Target, an XRE family transcriptional regulator from Acidaminococcaceae: MGKDTDELFSELTKAKTDKELKTFYERNEEELQHPDAVACLEQLFAKHKLKKADVILNTGLERTFAYHLLAGRKTFTRDKLLIFAIAAHLTIDETQTLLKYAGEGKLYARDARDGMVIHALNHKLDIWKTNELLREMDLPEFVLAG

Starting design, a 70-residue minibinder: SNDDTFDPGNMTQDDADFMLEQFREAIAEADSKEEIRKVFKLFEPNLLPPGGPDGPAYKELYRIFMEALQ

The predicted pose of the binder on its target:
């Protein structure tokens, strides 16, 4: 049972002194840990009982690179996050959370390319079908070589 | 030969050790011999170029694979 961001923001802004500020961070140490993209994906894989090997096969990415991404040894770009979201058949809400935790822009329905991703997630399309749709719409495809 | 070329994965000894550990984890999670074969095929290309079939990384990959199939 953790505090949400609005609660943390409210508590932080109420601190009037350096001592109160330090106490805030001591009290909320666990809630103030930033989940990153790797931690978020690990939790989602566990939630859906997904195996890393199966998801990586569904990304079409080079295997060493994909395993390095999931180990936090390489940094996810926004497109690599979306490739993993599609490969794991994440919900739209789960994908928005993943993007947020990675510090990336959320899926935006007025962006045509993001609209194709929303469609792919909603209908559980694989990455190759998603790229086919992007190509048909004359939109940039996901680059799977690395 | 492939031993001297830049691999897109840029496989170092640390990368090979890391990939072997990932392979062990994936094999431990596998629920069938068919899944074990699928996992082996996923990892085999990443570990073959460093020394080919006589290299230590490939030999260890193959040893783990064969043990799991028993």

The site centres on the target's Arg63, Thr64, Tyr67 and His68, all in helical structure, with Lys51 and Asp54 toward one side and Arg73 toward the other. The binder meets it mainly through its first two helices. All structures and outcomes here are computed predictions, and none comes from an assay. Each step makes replacements in the binder and is compared with the reference, the best design so far, which at first is the starting design.

Step 1. Good or bad for binding: arginine in place of Glu29, a first-helix residue whose backbone hydrogen-bonds to target Lys51?

Result: Bad, as predicted here. The backbone bond survives, but a positive side chain probably suits the nearby target lysines less well than a negative one.

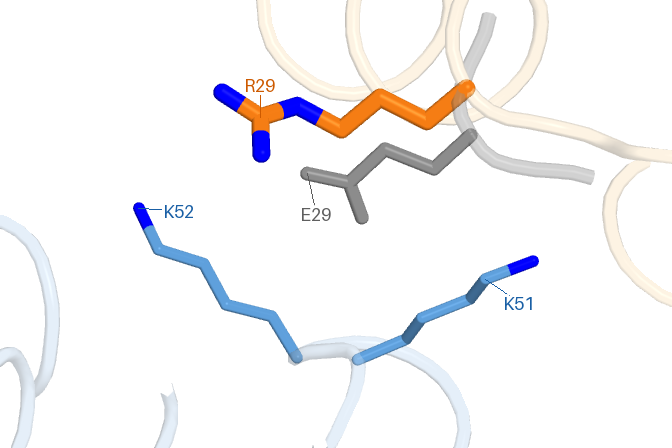
Arginine in place of Glu29 near target Lys51 and Lys52, with the old side chain gray, the new one orange and target residues blue. Throughout, dashed lines are the polar contacts of just the one model drawn; the text goes by what most predictions agree on, which may be fewer bonds.

Step 2. Any binding penalty from phenylalanine in place of Ala30, a loop residue that only grazes target Lys51?

Result: Yes, a predicted penalty. The ring rests against target Lys51, Ala53 and Asp54, and binder Asp4 reaches target Thr77. However, binder Asp31 loses its salt bridge to that lysine, which may outweigh the added contacts.

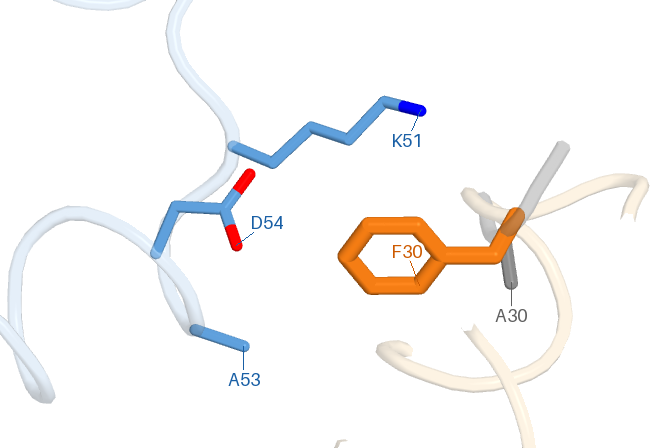
Phenylalanine in place of Ala30, with target Lys51, Ala53 and Asp54.

Step 3. Does tryptophan in place of Glu29, the backbone partner of target Lys51, leave binding intact?

Result: No, it severely impairs predicted binding. The binder cannot be placed reliably on the target, so added bulk and lost charge are only possible causes.

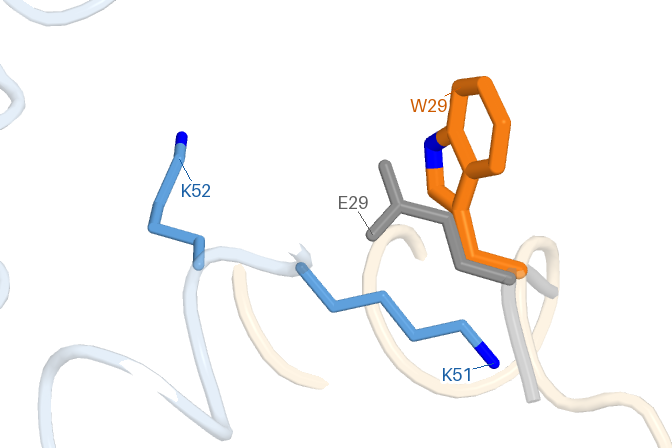
Tryptophan in place of Glu29, with target Lys51 and Lys52.

Step 4. In the binder's first helix, Asp15 hydrogen-bonds to target His68 and pairs with target Arg73, while Phe18 lies against target Tyr67, His68, Ala71 and Arg73. Is affinity likely to rise or fall with glutamate in place of Asp15 and serine in place of Phe18?

Result: Likely to fall sharply, and no dependable bound structure emerges. Serine presumably cannot cover the surface the ring covers, though the longer acid may share the blame.

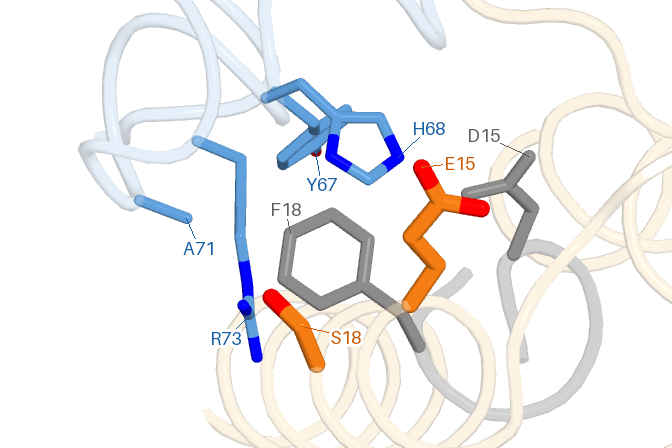
Serine in place of Phe18 and glutamate in place of Asp15, with target Tyr67, His68, Ala71 and Arg73.

Step 5. Good or bad for binding: serine in place of Ala26, which brushes target Tyr67 from the first helix?

Result: Neither, by prediction, and the reference stays. Serine lightly touches target Ala53 and Tyr67 and seems small enough to fit.

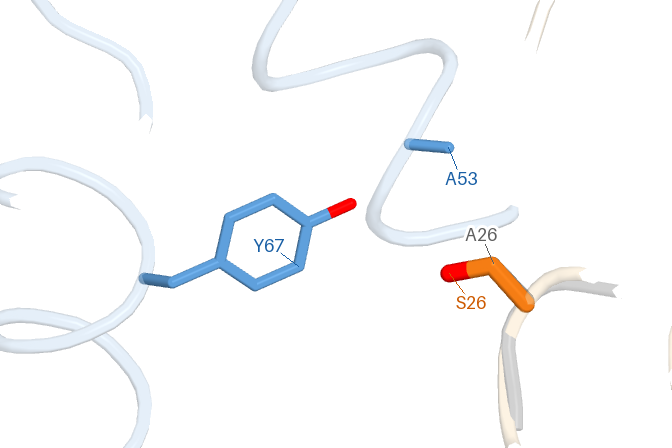
Serine in place of Ala26, with target Ala53 and Tyr67.

Step 6. Any binding penalty from serine in place of Ala30 and phenylalanine in place of Pro50? Both are loop positions, the first grazing target Lys51 and the second making no lasting target contact.

Result: None; it's a predicted bonus, and both replacements enter the reference. Neither new residue adds a contact. Binder Glu25 gains a salt bridge to target Lys52, while binder Lys38 and Leu42 lose packing against target Leu57 and Ala53, respectively. These shifts do not clearly explain the gain, and neither replacement can be credited alone.

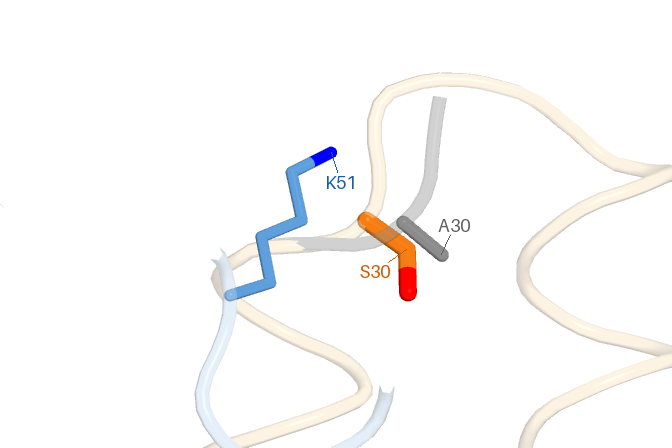
Serine in place of Ala30, with target Lys51.

Step 7. Leu42, in the binder's second helix, sits against target Leu57 and Arg63 and hydrogen-bonds to that arginine through its backbone. Does phenylalanine in place of Leu42 leave binding intact?

Result: Yes, predicted binding is essentially untouched, and leucine stays. The ring keeps those contacts and adds target Ala53, Ile56 and Tyr67, while binder Glu25 loses its salt bridge. Touching more of the target need not improve a design.

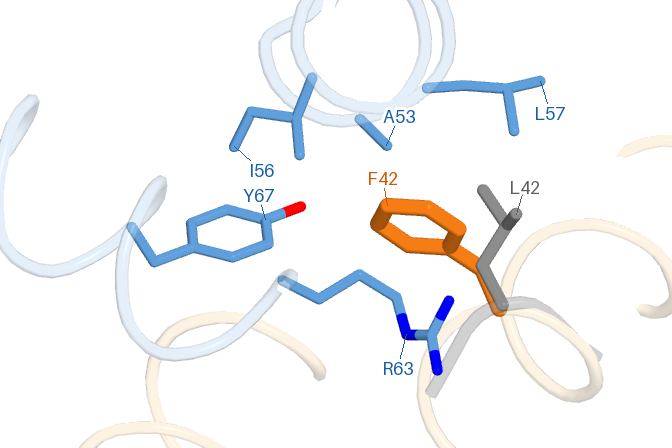
Phenylalanine in place of Leu42, with target Ala53, Ile56, Leu57, Arg63 and Tyr67.

Step 8. Binder Glu25, in the first helix, pairs with target Lys52, and Asn46, in the second, hydrogen-bonds to target Glu62, Arg63 and Thr64. Is a variant with aspartate in place of Glu25 and phenylalanine in place of Asn46 likely to gain or lose affinity?

Result: Likely to lose a great deal, with no trustworthy placement on the target. Phenylalanine's side chain cannot reproduce asparagine's hydrogen bonds, a plausible cause that this pair does not isolate.

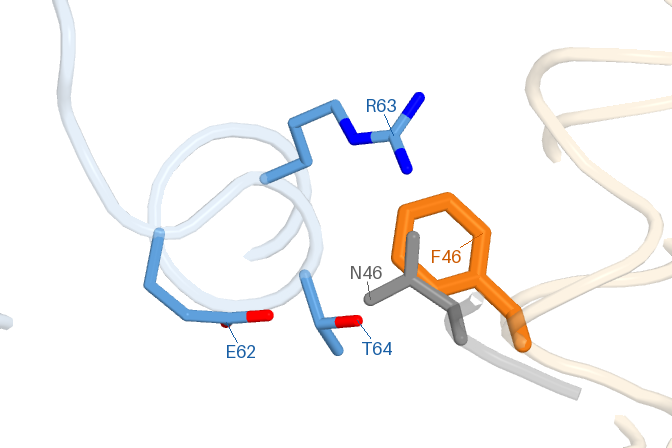
Phenylalanine in place of Asn46, with target Glu62, Arg63 and Thr64.

Step 9. Good or bad for binding: tyrosine in place of Asp31, the loop residue salt-bridged to target Lys51, plus tryptophan in place of Asn46, which bonds to target Glu62, Arg63 and Thr64?

Result: Very bad, by prediction. How the binder would sit is uncertain. Both positions trade a compact polar group for a large ring, and either might be responsible.

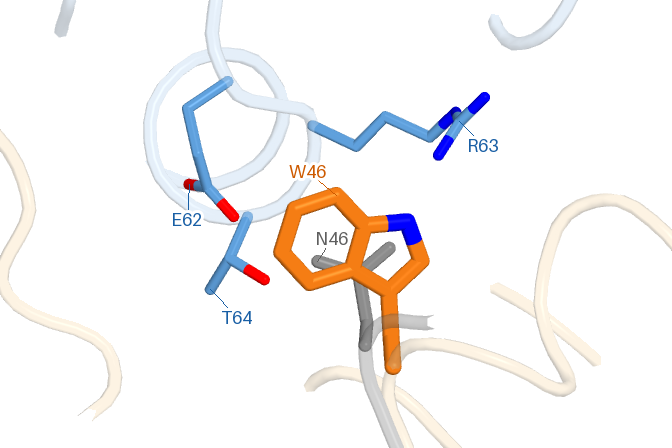
Tryptophan in place of Asn46, with target Glu62, Arg63 and Thr64.

Step 10. Any binding penalty from tyrosine in place of Asp31 and methionine in place of Asn46, starting from the same salt bridge and hydrogen bonds?

Result: Yes, a large predicted penalty. Tyrosine finds no stable partner, and methionine lies against target Arg63, Thr64 and Tyr67 without hydrogen bonding. New polar links from binder Asp15 and Gln22 apparently cannot make up for those lost.

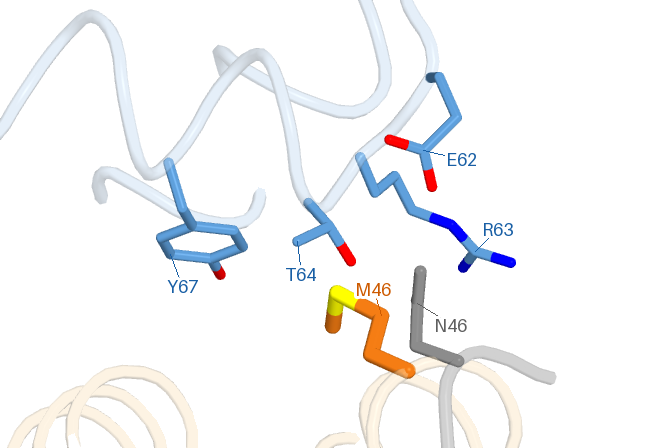
Methionine in place of Asn46, with target Glu62, Arg63, Thr64 and Tyr67.

Step 11. Binder Ala26 now skims target Ala53, and binder Leu42 contacts target Leu57 and Arg63. Do serine in place of Ala26 and phenylalanine in place of Leu42 together leave binding intact?

Result: Yes, computed binding hardly moves, and neither is kept. Serine brushes target Tyr67, the ring again adds target Ala53, Ile56 and Tyr67, and binder Glu25 loses its bridge. Two individually neutral replacements remain neutral together.

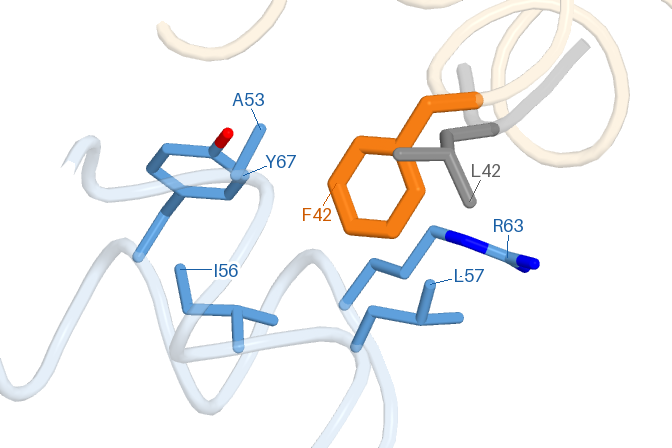
Phenylalanine in place of Leu42, with target Ala53, Ile56, Leu57, Arg63 and Tyr67.

Step 12. Is affinity likely to rise or fall with tyrosine in place of Glu29, whose backbone bonds to target Lys51?

Result: Likely to fall. The backbone bond persists, but binder Leu42 slips off target Leu57. Arginine, tryptophan and tyrosine all add bulk and remove negative charge, so either property could matter here.

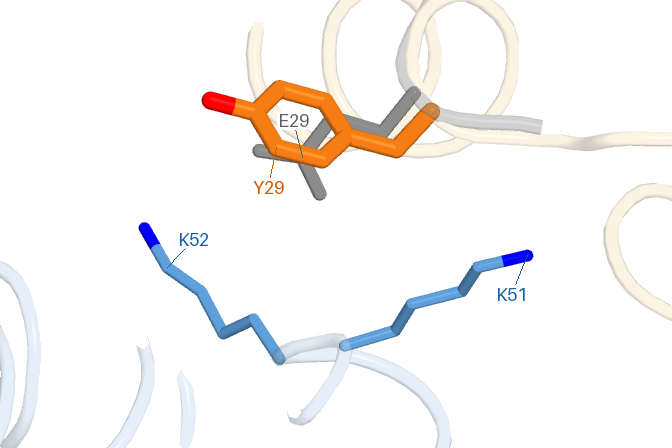
Tyrosine in place of Glu29, with target Lys51 and Lys52.

Step 13. Good or bad for binding: alanine in place of Leu42, which leans on target Leu57 and Arg63?

Result: Bad for predicted binding. Alanine keeps only the backbone bond to target Arg63. Binder Phe43 and Asp4 gain contacts with target Arg63 and Lys80, respectively, but a methyl group seems too small to replace leucine's packing.

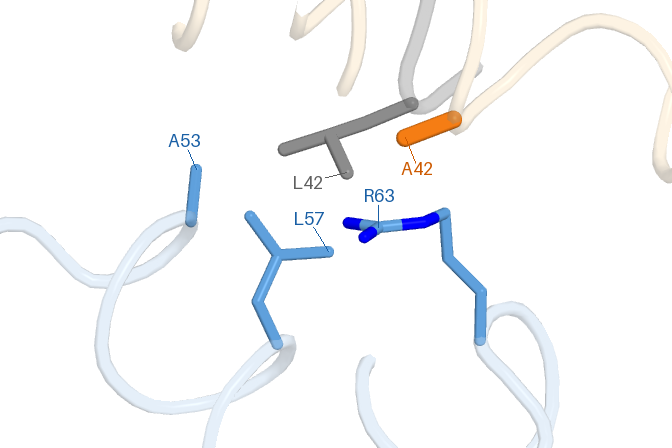
Alanine in place of Leu42, with target Ala53, Leu57 and Arg63.

Step 14. Binder Phe6, in a loop, rests on target Glu62, Thr64 and Phe65, and first-helix Met19 on target Arg63, Thr64 and Tyr67. Any binding penalty from tyrosine in place of Phe6 and isoleucine in place of Met19?

Result: Yes, a penalty is expected. Tyrosine keeps the ring's contacts, but isoleucine reaches only target Thr64, and binder Leu42 loses target Leu57. The shorter, branched isoleucine is the likelier cause, though it is not tested alone.

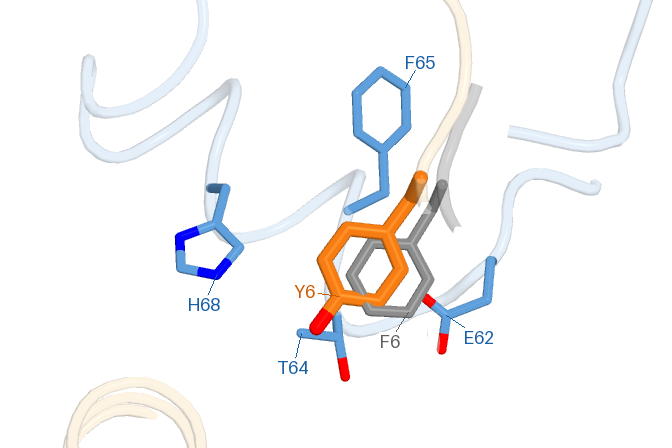
Tyrosine in place of Phe6, with target Glu62, Thr64, Phe65 and His68.

Step 15. Does binding stay intact with aspartate in place of Phe6, which covers target Glu62, Thr64 and Phe65, and asparagine in place of Leu42, which meets target Leu57 and Arg63?

Result: No, modelled binding is greatly impaired. Aspartate makes no lasting contact, perhaps repelled by target Glu62. Asparagine retains leucine's partners but is polar, and binder Lys38 loses its salt bridge to target Asp54. Lost hydrophobic character at either position could contribute.

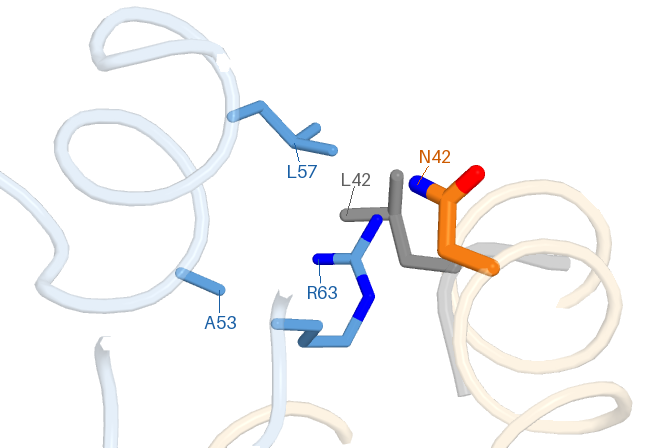
Asparagine in place of Leu42, with target Ala53, Leu57 and Arg63.

Step 16. Is the binder likely to gain or lose affinity with tryptophan in place of Ala26, which just reaches target Ala53?

Result: Likely to lose heavily, and no convincing bound arrangement appears. Since serine is tolerated, the space probably admits only small side chains.

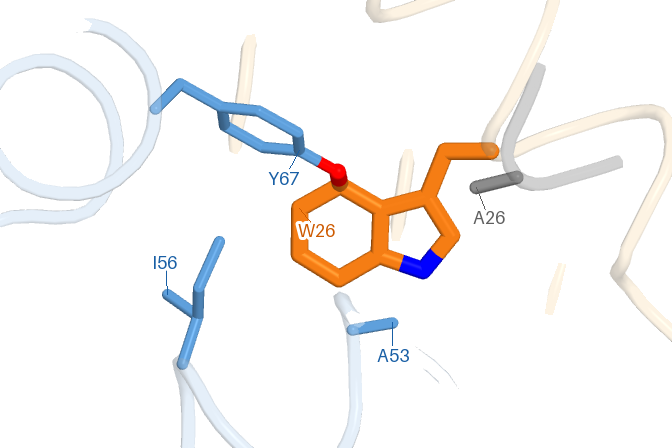
Tryptophan in place of Ala26, with target Ala53, Ile56 and Tyr67.

Step 17. Good or bad for binding: aspartate in place of Glu25, the salt-bridge partner of target Lys52?

Result: Neither good nor bad in the prediction, so glutamate stays. The shorter acid loses the bridge, and binder Leu42 loses target Leu57. The bridge thus looks dispensable, which points to phenylalanine at position 46 as the main problem in step 8.

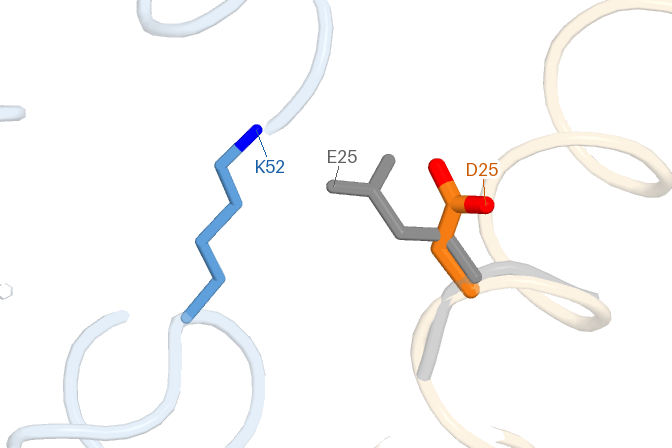
Aspartate in place of Glu25, with target Lys52.

Step 18. Any binding penalty from valine in place of Asp31, paired with target Lys51, and histidine in place of Asn46, bonded to target Glu62, Arg63 and Thor64?

Result: None predicted, and no bonus either, so the reference stands. Valine only grazes target Lys51, while histidine hydrogen-bonds to target Glu62 and lies against target Arg63. Keeping a hydrogen bond may separate this from steps 9 and 10, though position 31 also differs.

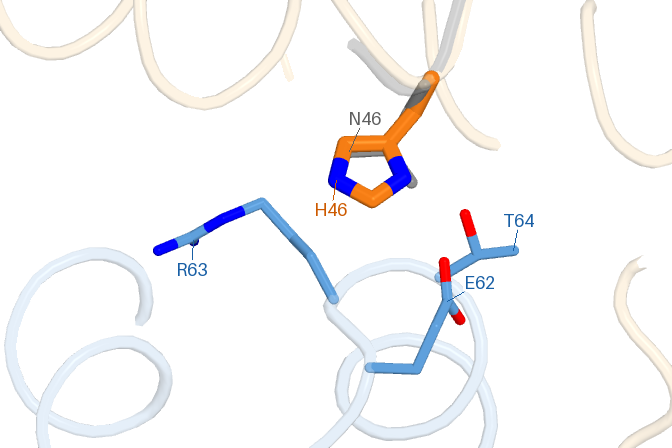
Histidine in place of Asn46, with target Glu62, Arg63 and Thr64.

Step 19. Does histidine in place of Lys38, a second-helix residue salt-bridged to target Asp54, leave binding intact?

Result: Yes, and it improves predicted binding, making this the reference. Histidine hydrogen-bonds to target Asp54, binder Leu42 regains target Ala53, and binder Glu25 loses its bridge. The compact ring may let the helix settle more snugly while keeping a polar link.

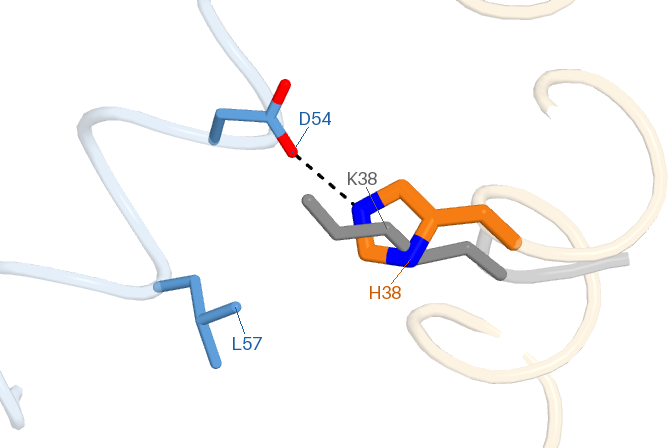
Histidine in place of Lys38, with target Asp54 and Leu57.

The best design overall carries Ser30, His38 and Phe50, has a confidently modelled interface, and is predicted to bind far better than the start: SNDDTFDPGNMTQDDADFMLEQFREAIAESDSKEEIRHVFKLFEPNLLPFGGPDGPAYKELYRIFMEALQ

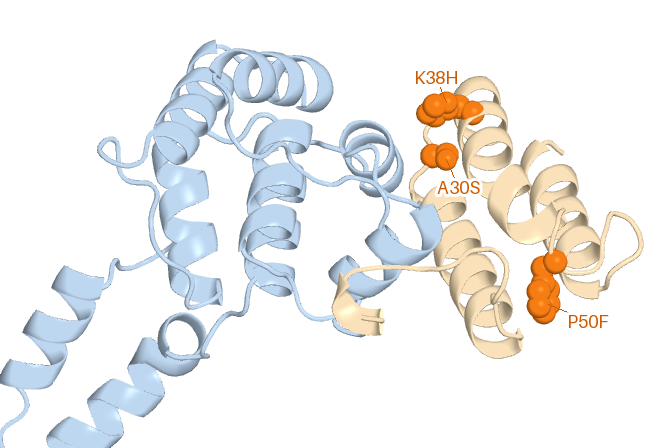
The final complex, with the target pale blue, the binder pale orange and side chains that differ from the start as orange spheres.

For this target, the predictions favor a binder with a hydrophobic centre. That means keeping Phe18 against target Tyr67 and His68, the long Met19 across target Arg63, Thr64 and Tyr67, and Phe6 beside target Phe65, although the evidence for each comes from paired replacements. Binder position 42 does best with a sizeable nonpolar side chain, leucine or phenylalanine, near target Leu57.

Around that centre, they favor histidine at binder position 38 facing target Asp54, a hydrogen-bonding residue such as asparagine at 46 facing target Glu62, and glutamate at 29 near target Lys51. Small residues suit positions 26 and 30, with Ser30 supported only alongside Phe50, while the salt bridges from binder positions 25 and 31 appear less important. The predictions advise against large rings at 26, 29 and 30, arginine at 29, large hydrophobic side chains at 46, and small or polar replacements in the hydrophobic centre.